# A nanobody on a mixed surface of a bacterial phosphatase

How does a binder hold a surface where charged side chains, small hydrophobic patches and exposed backbone lie side by side? Each asks for different chemistry, and every polar group that gets covered gives up its water and needs a partner in return. That was the problem posed by this site on a protein-tyrosine-phosphatase from Burkholderiales, and the binder was a nanobody.

The target sequence: MGFQMLEHQLAKTRVLFVCMGNVCRSPVAQAVFEKKLTQSGLAACIEVDSAGTGDHHVGQKPDSRSQHAAAFRGYSLIGQVARQITAEDFDHFDMILAMDWQNMRELQNLAPPQHRHKIELVMRYAQNSDDAEVPDPYYEEQHAFNKVVDYLEDAATGLLDVVKRRAPQPVAA

The starting nanobody: EVQLVESGGGLVQAGGSLRLSCVASGIPILSFSMAWYRQPPGNERDWVATIRPLGTYYADSVKGRFTVSRDNAKNTLYLQMNSLEPEDTATYYCWDRLYEIWGQGTLVTVSS

Folding the sequences together gives this model.
């Protein structure tokens, strides 16, 4: 596939959230950010997806504890299914946002050198927290899943500000 | 108003094929991630297939038999169902993740 512009001119920035399994953290990141985009009128301009570095959960829906934590805050994880990141993802997405340093290291090892600059920690965009990571809640109790939502709301708020500066303004109907 | 309308369901013999459509209206663009679900009689709604910009994903029970696709110009999501089995009997729903809406459903009945 050669270099081409997208067929719909509304999708100018593409954001991928990545954790290990794509069942506990990155699905929540996707849902939180999508909600903020919809509320800001930018949902047609910003493509959002999520993926995992591993393949153990491929084909599974998000972890029920993550679904519970997200739903309590008004976020739906319906329609999401776990997938493993592919080589095409590094070319396709403009921003690839890791949940922790382990995700970051794995992504940097997988990415072609020309795409490594796209990979960042998602908490870089947090406005209130100084924490560098969204900890993996998989082996923890429900409270860890609730904290994941807290972290990702903070990061998504800052990320929204950044993508607003990069995205074209939506045309009012 | 934002609506999803499924169609194409009906009665089919085992081994047969159907193509379901989900037409979106009142929205300027389909979300980048959409899915099909099904609800067998007396059971919960189960995931069937998801389409994303770079790929399609299927529940194990339908892999190789069902194909999800879309036509953005027509704001339509499709589900091609081949080699149907009685276990595929269900009401099929499409889901638009961006607007967080379900269609009304279309009934598929597979007779043995």
């Amino acid at each position: 596939m050669g270099f081409q512009m997208l067929e719909h001119q509304l999708a100018k920035t593409r954001v991928l959230f990545v954790c290990m399994g794509n069942v506990c953290r990155s699905p929540v990141a996707q849902a939180v950010f999508e909600k903020k985009l919809t509320q800001s009128g930018l949902a047609a301009c910003i493509e959002v997806d999520s993926a995992g570095t591993g393949d153990h959960h491929v084909g599974q829906k998000p972890d029920s504890r993550s679904q519970h934590a997200a739903a309590f805050r008004g976020y739906s994880l319906i329609g999401q299914v776990a997938r493993q990141i592919t080589a095409e993802d590094f070319d396709h997405f403009d921003m690839i946002l890791a949940m922790d340093w382990q995700n970051m290291r794995e992504l940097q090892n997988l990415a072609p050198p020309q795409h490594r600059h796209k990979i960042e920690l998602v908490m870089r965009y947090a406005q209130n927290s100084d924490d560098a990571e969204v900890p993996d809640p998989y082996y923890e109790e429900q409270h860890a899943f609730n904290k994941v939502v807290d972290y990702l709301e903070d990061a998504a708020t800052g990320l929204l500000d950044v993508v607003k500066r990069r995205a074209p303004q939506p045309v009012a109907a | 108003e934002v609506q999803l309308v499924e169609s194409g369901g009906g009665l089919v013999q085992a081994g047969g094929s159907l193509r379901l459509s989900c037409v979106a209206s009142g929205i300027p663009i389909l979300s980048f991630s959409m899915a099909w679900y099904r609800q067998p009689p007396g059971n919960e709604r189960d995931w069937v297939a998801t389409i994303r910009p770079l790929g399609t994903y299927y529940a194990d029970s339908v892999k190789g038999r069902f194909t999800v696709s879309r036509d953005n110009a027509k704001n339509t999501l499709y589900l091609q169902m081949n080699s149907l089995e009685p276990e595929d009997t269900a009401t099929y729903y499409c889901w638009d993740r961006l607007y967080e809406i379900w269609g009304q459903g279309t009934l598929v009945t597979v007779s043995s």

Residues are numbered sequentially along each chain, without an antibody numbering scheme. Every structure and every verdict on binding here was computed, and none was checked by experiment.

In the starting model, the nanobody's CDR1 lay against the target's Ala44, Ile46 and Glu47. CDR2 reached across Asp49, Val81 and Arg83 to a helix bearing Glu88, Asp89 and His92, while CDR3 formed salt bridges with Glu34 and Lys35. Framework aromatics helped cover the target loop from Ile78 to Val81.

In each round, a script made a mutation in the best design so far, the parent, and the result was compared with that parent.

## Across the three CDRs

Round 1 made R52K in CDR2, which was predicted to improve binding and gave a new parent. The binder's Arg52 had formed a salt bridge with the target's Asp49, hydrogen-bonded to the backbone of Ser50 and Val81, and leaned on Val81 and Arg83. Lysine kept the bridge and rested against Asp49, but gave up those hydrogen bonds and remained near the like charge of Arg83. The contacts alone did not explain the gain, though a slimmer cation may have fitted more easily beside the target's arginine.

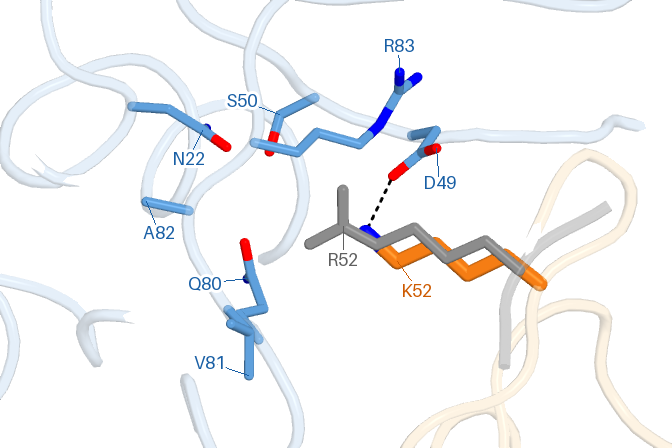
R52K near the target's Asp49, Ser50, Val81 and Arg83, with the old side chain in gray, the new one in orange and target residues in blue. Throughout, dashed lines are the polar contacts of just the one model drawn; the discussion ignores those that don't recur across predictions.

Round 2 brought S33T to CDR1. It was superior by the score and was carried forward. Serine had made no consistent contact, whereas threonine grazed the target's Gln30, Val48 and Gly79. Elsewhere, the binder's Thr50 settled against Val81, and its Phe32 lost a contact with Ala11. The added methyl group may have filled a little space or steadied the loop.

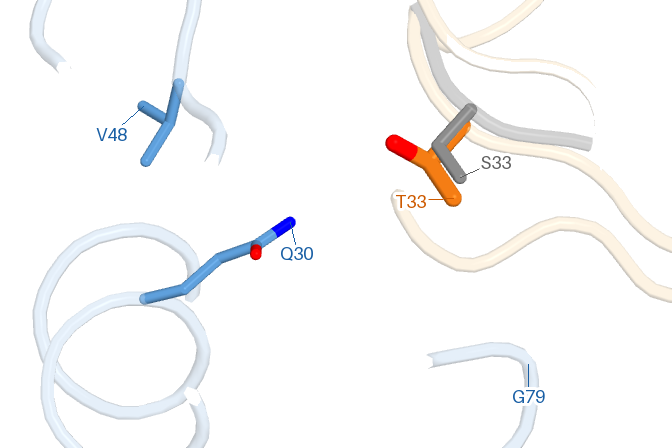
S33T with the target's Gln30, Val48 and Gly79.

In round 3, P28N was expected to hurt, so the parent stayed. The binder's Pro28 had only brushed the target's Glu7, and asparagine found no lasting partner, although Phe32 picked up a contact with Ile46. Such small changes hardly accounted for the result. Proline restricts the backbone, so its value may have lain in shaping CDR1.

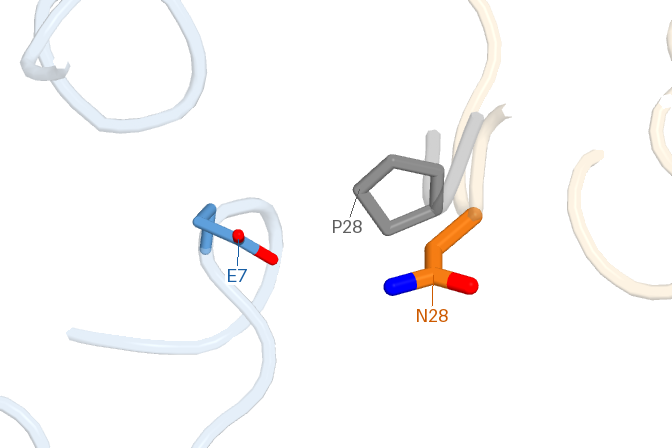
P28N and the target's Glu7.

Round 4 turned to CDR3 with L98A, a mutation predicted to improve binding, and it joined R52K+S33T in the parent. Leucine had rested on the target's Ala43. With alanine, that contact gave way to a hydrogen bond from the binder's backbone to Thr38. The neighbouring Tyr99 also came to lie on Thr38, and Phe32 on Ala44. Trimming the side chain apparently let the loop sit closer to the target helix.

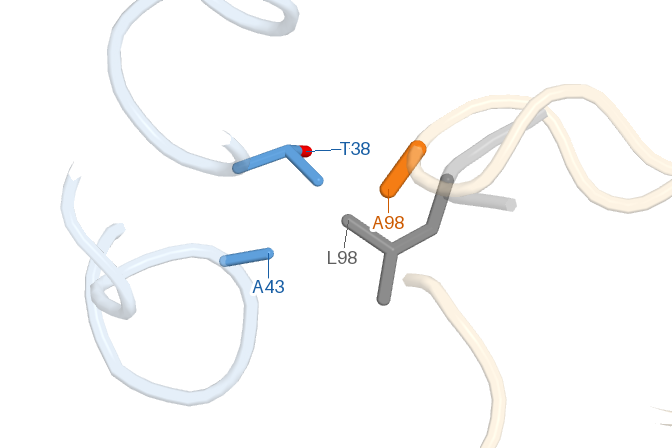
L98A beside the target's Thr38 and Ala43.

## CDR2, from Val81 to His92

Y57D, in round 5, was predicted to impair binding severely and was dropped. The binder's Tyr57 had lain across the target's Val81 and Arg83. An acid near an arginine might look attractive, but aspartate is short, costly to dehydrate and a poor cover for valine. No reliable bound arrangement emerged for this variant, so that explanation rested on the parent's contacts alone.

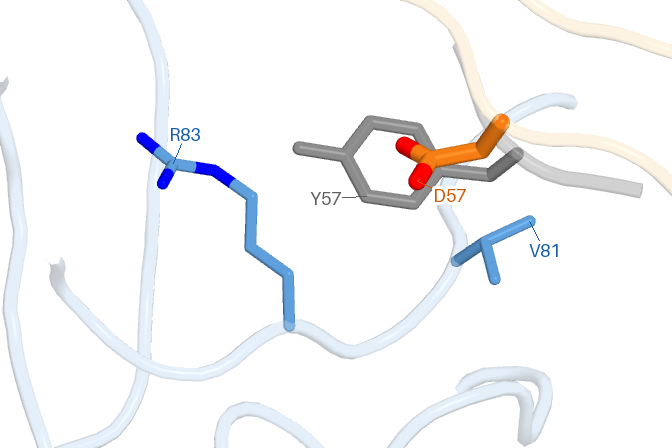
Y57D with the target's Val81 and Arg83.

Round 6 tried L54W, which came out far inferior by the score. The parent's Leu54 nestled against the target's Glu88, Asp89 and His92. Tryptophan touched His92 and hydrogen-bonded to it, but lost the other two residues, and the binder's Thr50 came away from Val81. The large, rigid ring probably could not fit where leucine did, and the new hydrogen bond did not make up for it.

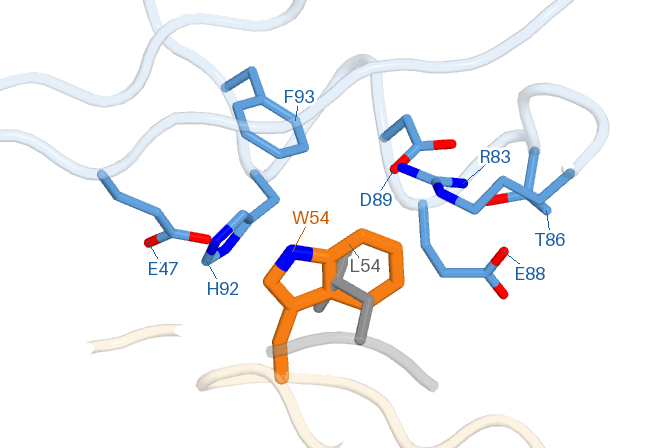
L54W near the target's Glu88, Asp89 and His92.

In round 7, Y57E was expected to hurt badly. Despite having more reach than aspartate, glutamate only skimmed the target's Arg83, formed no salt bridge and left Val81. The whole nanobody shifted. Its Arg97 gained contact with Glu34, but Tyr37 no longer pressed on Gly79, and Thr50 lost both Val81 and its hydrogen bond to the Gly79 backbone. The two acids together suggested that position 57 needed nonpolar surface more than a complementary charge.

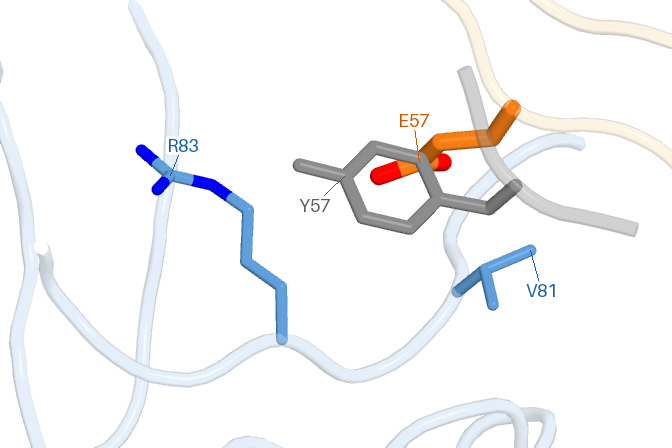
Y57E alongside the target's Val81 and Arg83.

## CDR1 and CDR3 around Thr38 and Ala44

Round 8, A98G, left predicted binding about the same, and the parent kept its alanine. Glycine made the same backbone hydrogen bond to the target's Thr38. The methyl group therefore seemed dispensable, as would be expected if the main chain did the work at this position.

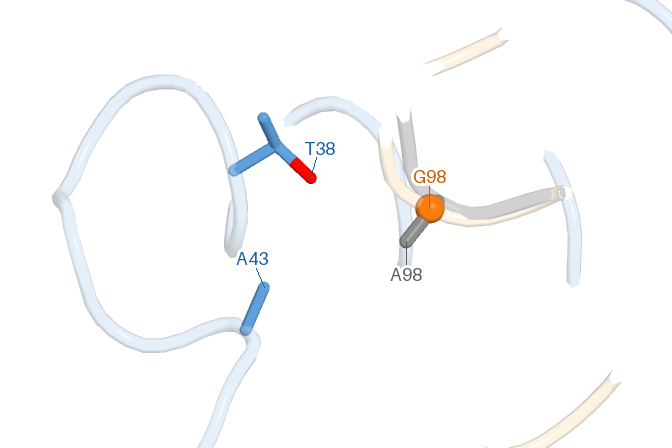
A98G with the target's Thr38 and Ala43.

With I29P in round 9, the design was level with the parent by the score and was not adopted. Proline sat against the target's Ala44, just as isoleucine had. Its ring offers a compact hydrocarbon surface, and CDR1 appeared to tolerate the added backbone constraint.

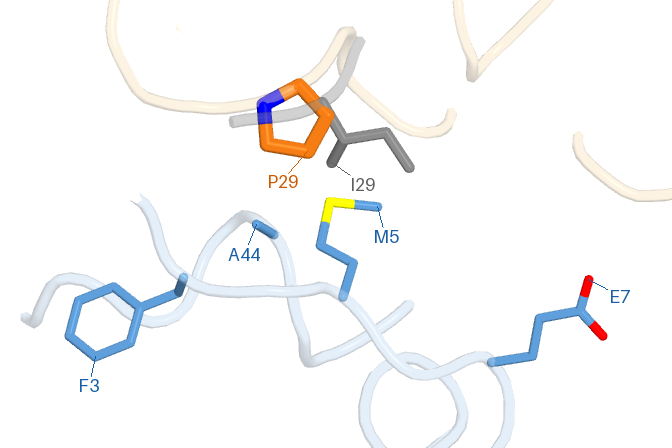
I29P near the target's Phe3, Met5, Glu7 and Ala44.

Round 10 tested I29V, which was expected neither to help nor to hurt, so isoleucine remained. Valine, one carbon smaller, made only glancing contact with the target's Ala44. Since loosening that contact had no evident cost, it was probably a minor part of the interface.

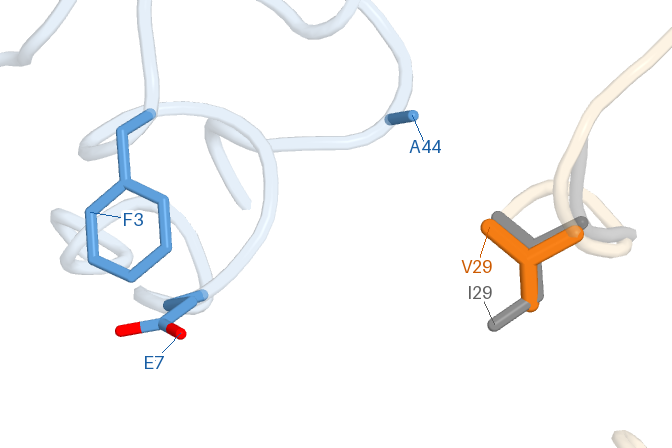
I29V with the target's Phe3, Glu7 and Ala44.

For A98K, in round 11, the prediction was sharply impaired binding. Lysine lay on the target's Ala43, as leucine once had, and the backbone hydrogen bond to Thr38 disappeared. The binder's Ile29 also left Ala44, and Thr50 lost its hold on Gly79 and Val81. Across the four residues seen here, the two small ones allowed the bond to Thr38 and the two long ones did not. Lysine also brought a charge with no partner, which may have added to the cost.

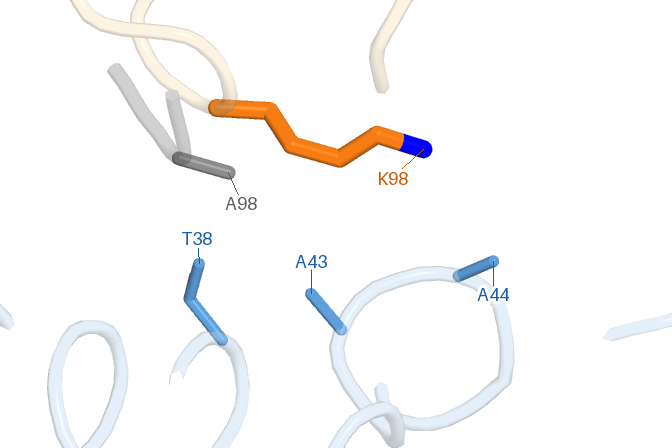
A98K beside the target's Thr38, Ala43 and Ala44.

Round 12 introduced F32E, and the variant was greatly inferior by the score. In the parent, Phe32 spanned the target's Lys12, Ala44 and Glu47. Glutamate gained a salt bridge with Lys12, but lost Ala44 and placed its negative charge against Glu47. The binder's Ile29 and Tyr99 also parted from Ala44 and Thr38, respectively. A neutral ring can lie on the hydrocarbon parts of both lysine and glutamate, whereas an acid probably attracted one neighbour while repelling the other.

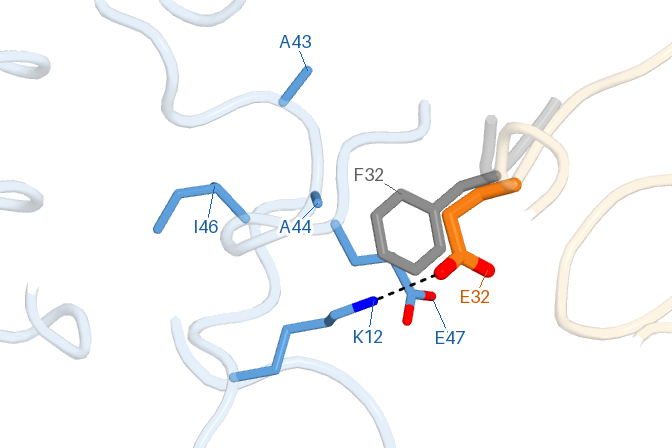
F32E among the target's Lys12, Ala44 and Glu47.

## CDR3 between Glu34 and the Ile78 loop

R97K, the mutation in round 13, was expected to hurt a great deal. The binder's Arg97 formed a salt bridge with the target's Glu34, hydrogen-bonded to the backbone of Ser76 and Ile78, and lay along Gln80. Lysine kept the bridge and touched Gly79 and Gln80, but made neither backbone bond. Ile29 lost Ala44, and Thr50 lost Gly79 and Val81.

Charge alone was evidently not enough. Arginine's flat guanidinium group can donate hydrogen bonds over a wider span, and here it seemed to tie a target helix and loop to CDR3 at once. The same exchange had been favored at position 52, so how conservative it was depended on the surroundings.

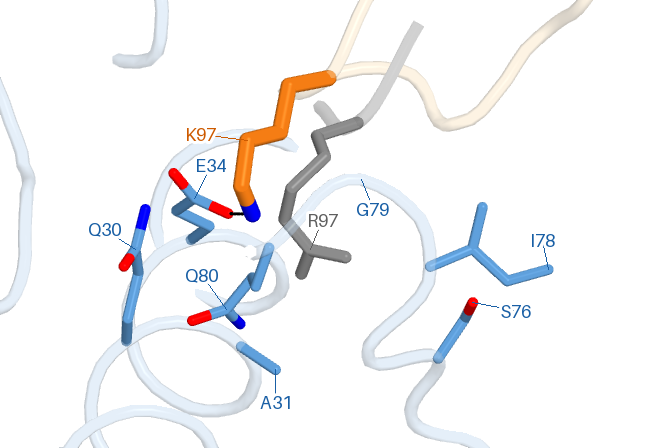
R97K with the target's Glu34, Ser76, Ile78, Gly79 and Gln80.

Round 14 made R97Y, which was predicted to impair binding heavily. Tyrosine lay against the target's Gln30, Glu34, Ile78, Gly79 and Gln80, and hydrogen-bonded to Gln80. However, the salt bridge and arginine's backbone bonds were gone, the nanobody shifted, and Ile29 and Thr50 lost the same contacts as in the lysine variant. Broad contact apparently could not replace a well-directed polar network.

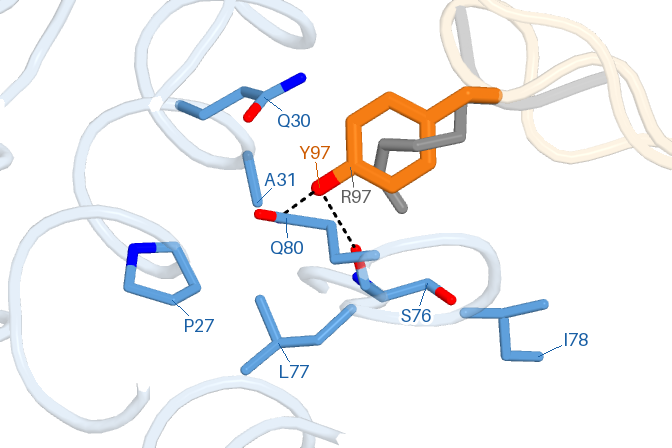
R97Y near the target's Gln30, Ser76, Ile78 and Gln80.

## CDR2 over Val81 and Arg83

In round 15, Y57L made no real difference to predicted binding, and tyrosine stayed. Leucine still covered the target's Val81 but no longer reached Arg83, and the binder's Thr50 slipped off Val81. Neither the aromatic ring nor the Arg83 contact seemed essential, provided that position 57 gave the valine a hydrophobic neighbour.

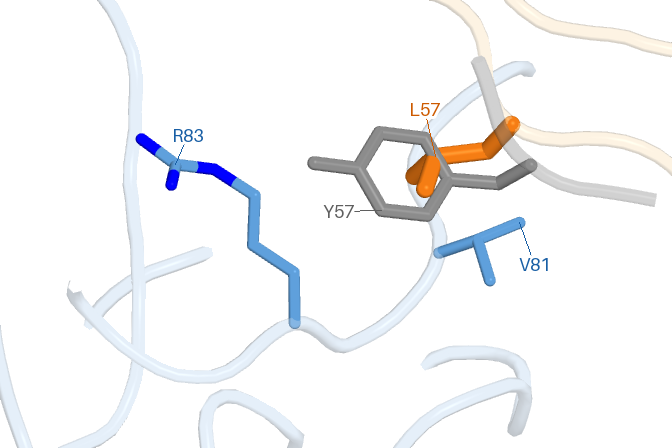
Y57L against the target's Val81 and Arg83.

Round 16 tried Y57M, which scored on a par with the parent and did not replace it. Methionine's flexible chain reached both Val81 and Arg83 on the target, as tyrosine had. The binder's Ile29 lost Ala44 and Thr50 lost Val81 with no apparent penalty, so those losses alone probably did not explain the setbacks in other rounds.

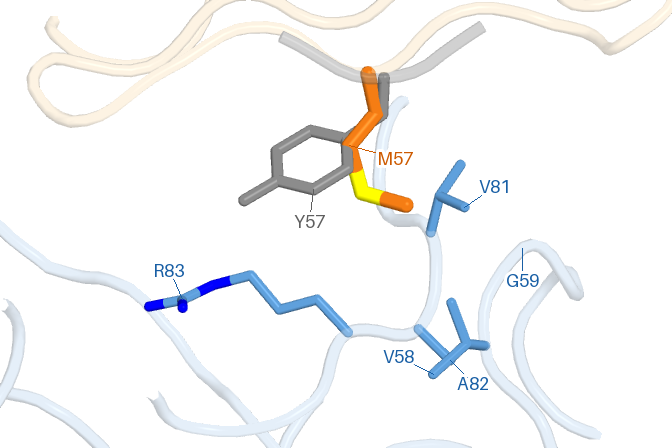
Y57M with the target's Gly59, Val81 and Arg83.

## The whole interface

The best design was the parent established in round 4, carrying R52K+S33T+L98A. It was far superior to the start by the score, and its interface was modelled with confidence.

Its sequence: EVQLVESGGGLVQAGGSLRLSCVASGIPILSFTMAWYRQPPGNERDWVATIKPLGTYYADSVKGRFTVSRDNAKNTLYLQMNSLEPEDTATYYCWDRAYEIWGQGTLVTVSS

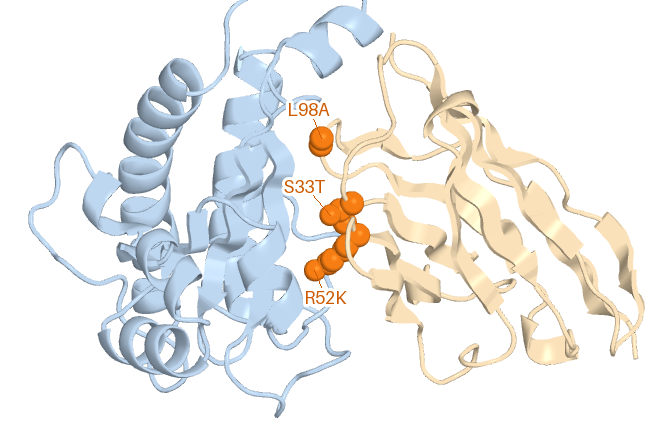
The final complex, with the target in pale blue, the binder in pale orange and the side chains that differ from the start as orange spheres.

The predictions favored a binder that engaged the backbone of the target loop from Ser76 to Gly79. Arg97 did so while pairing with Glu34, and neither lysine nor tyrosine could stand in for it. The binder's Tyr37, Thr50 and Trp95 added backbone hydrogen bonds, Trp47 and Trp102 covered Val81 and Ile78, and Glu100 paired with Lys35, though none of these was mutated.

Around that core, the models preferred phenylalanine at binder position 32, leucine at 54, and tyrosine, leucine or methionine at 57. They also favored lysine at 52 opposite Asp49, threonine at 33, proline at 28, and alanine or glycine at 98 to let the backbone reach Thr38. Position 29 accepted isoleucine, valine or proline.

What the predictions argued against was an acid at 32 or 57, tryptophan's bulk at 54, and a long side chain at 98. On this surface, a new salt bridge or hydrogen bond was not expected to help when it came at the cost of a well-fitted contact.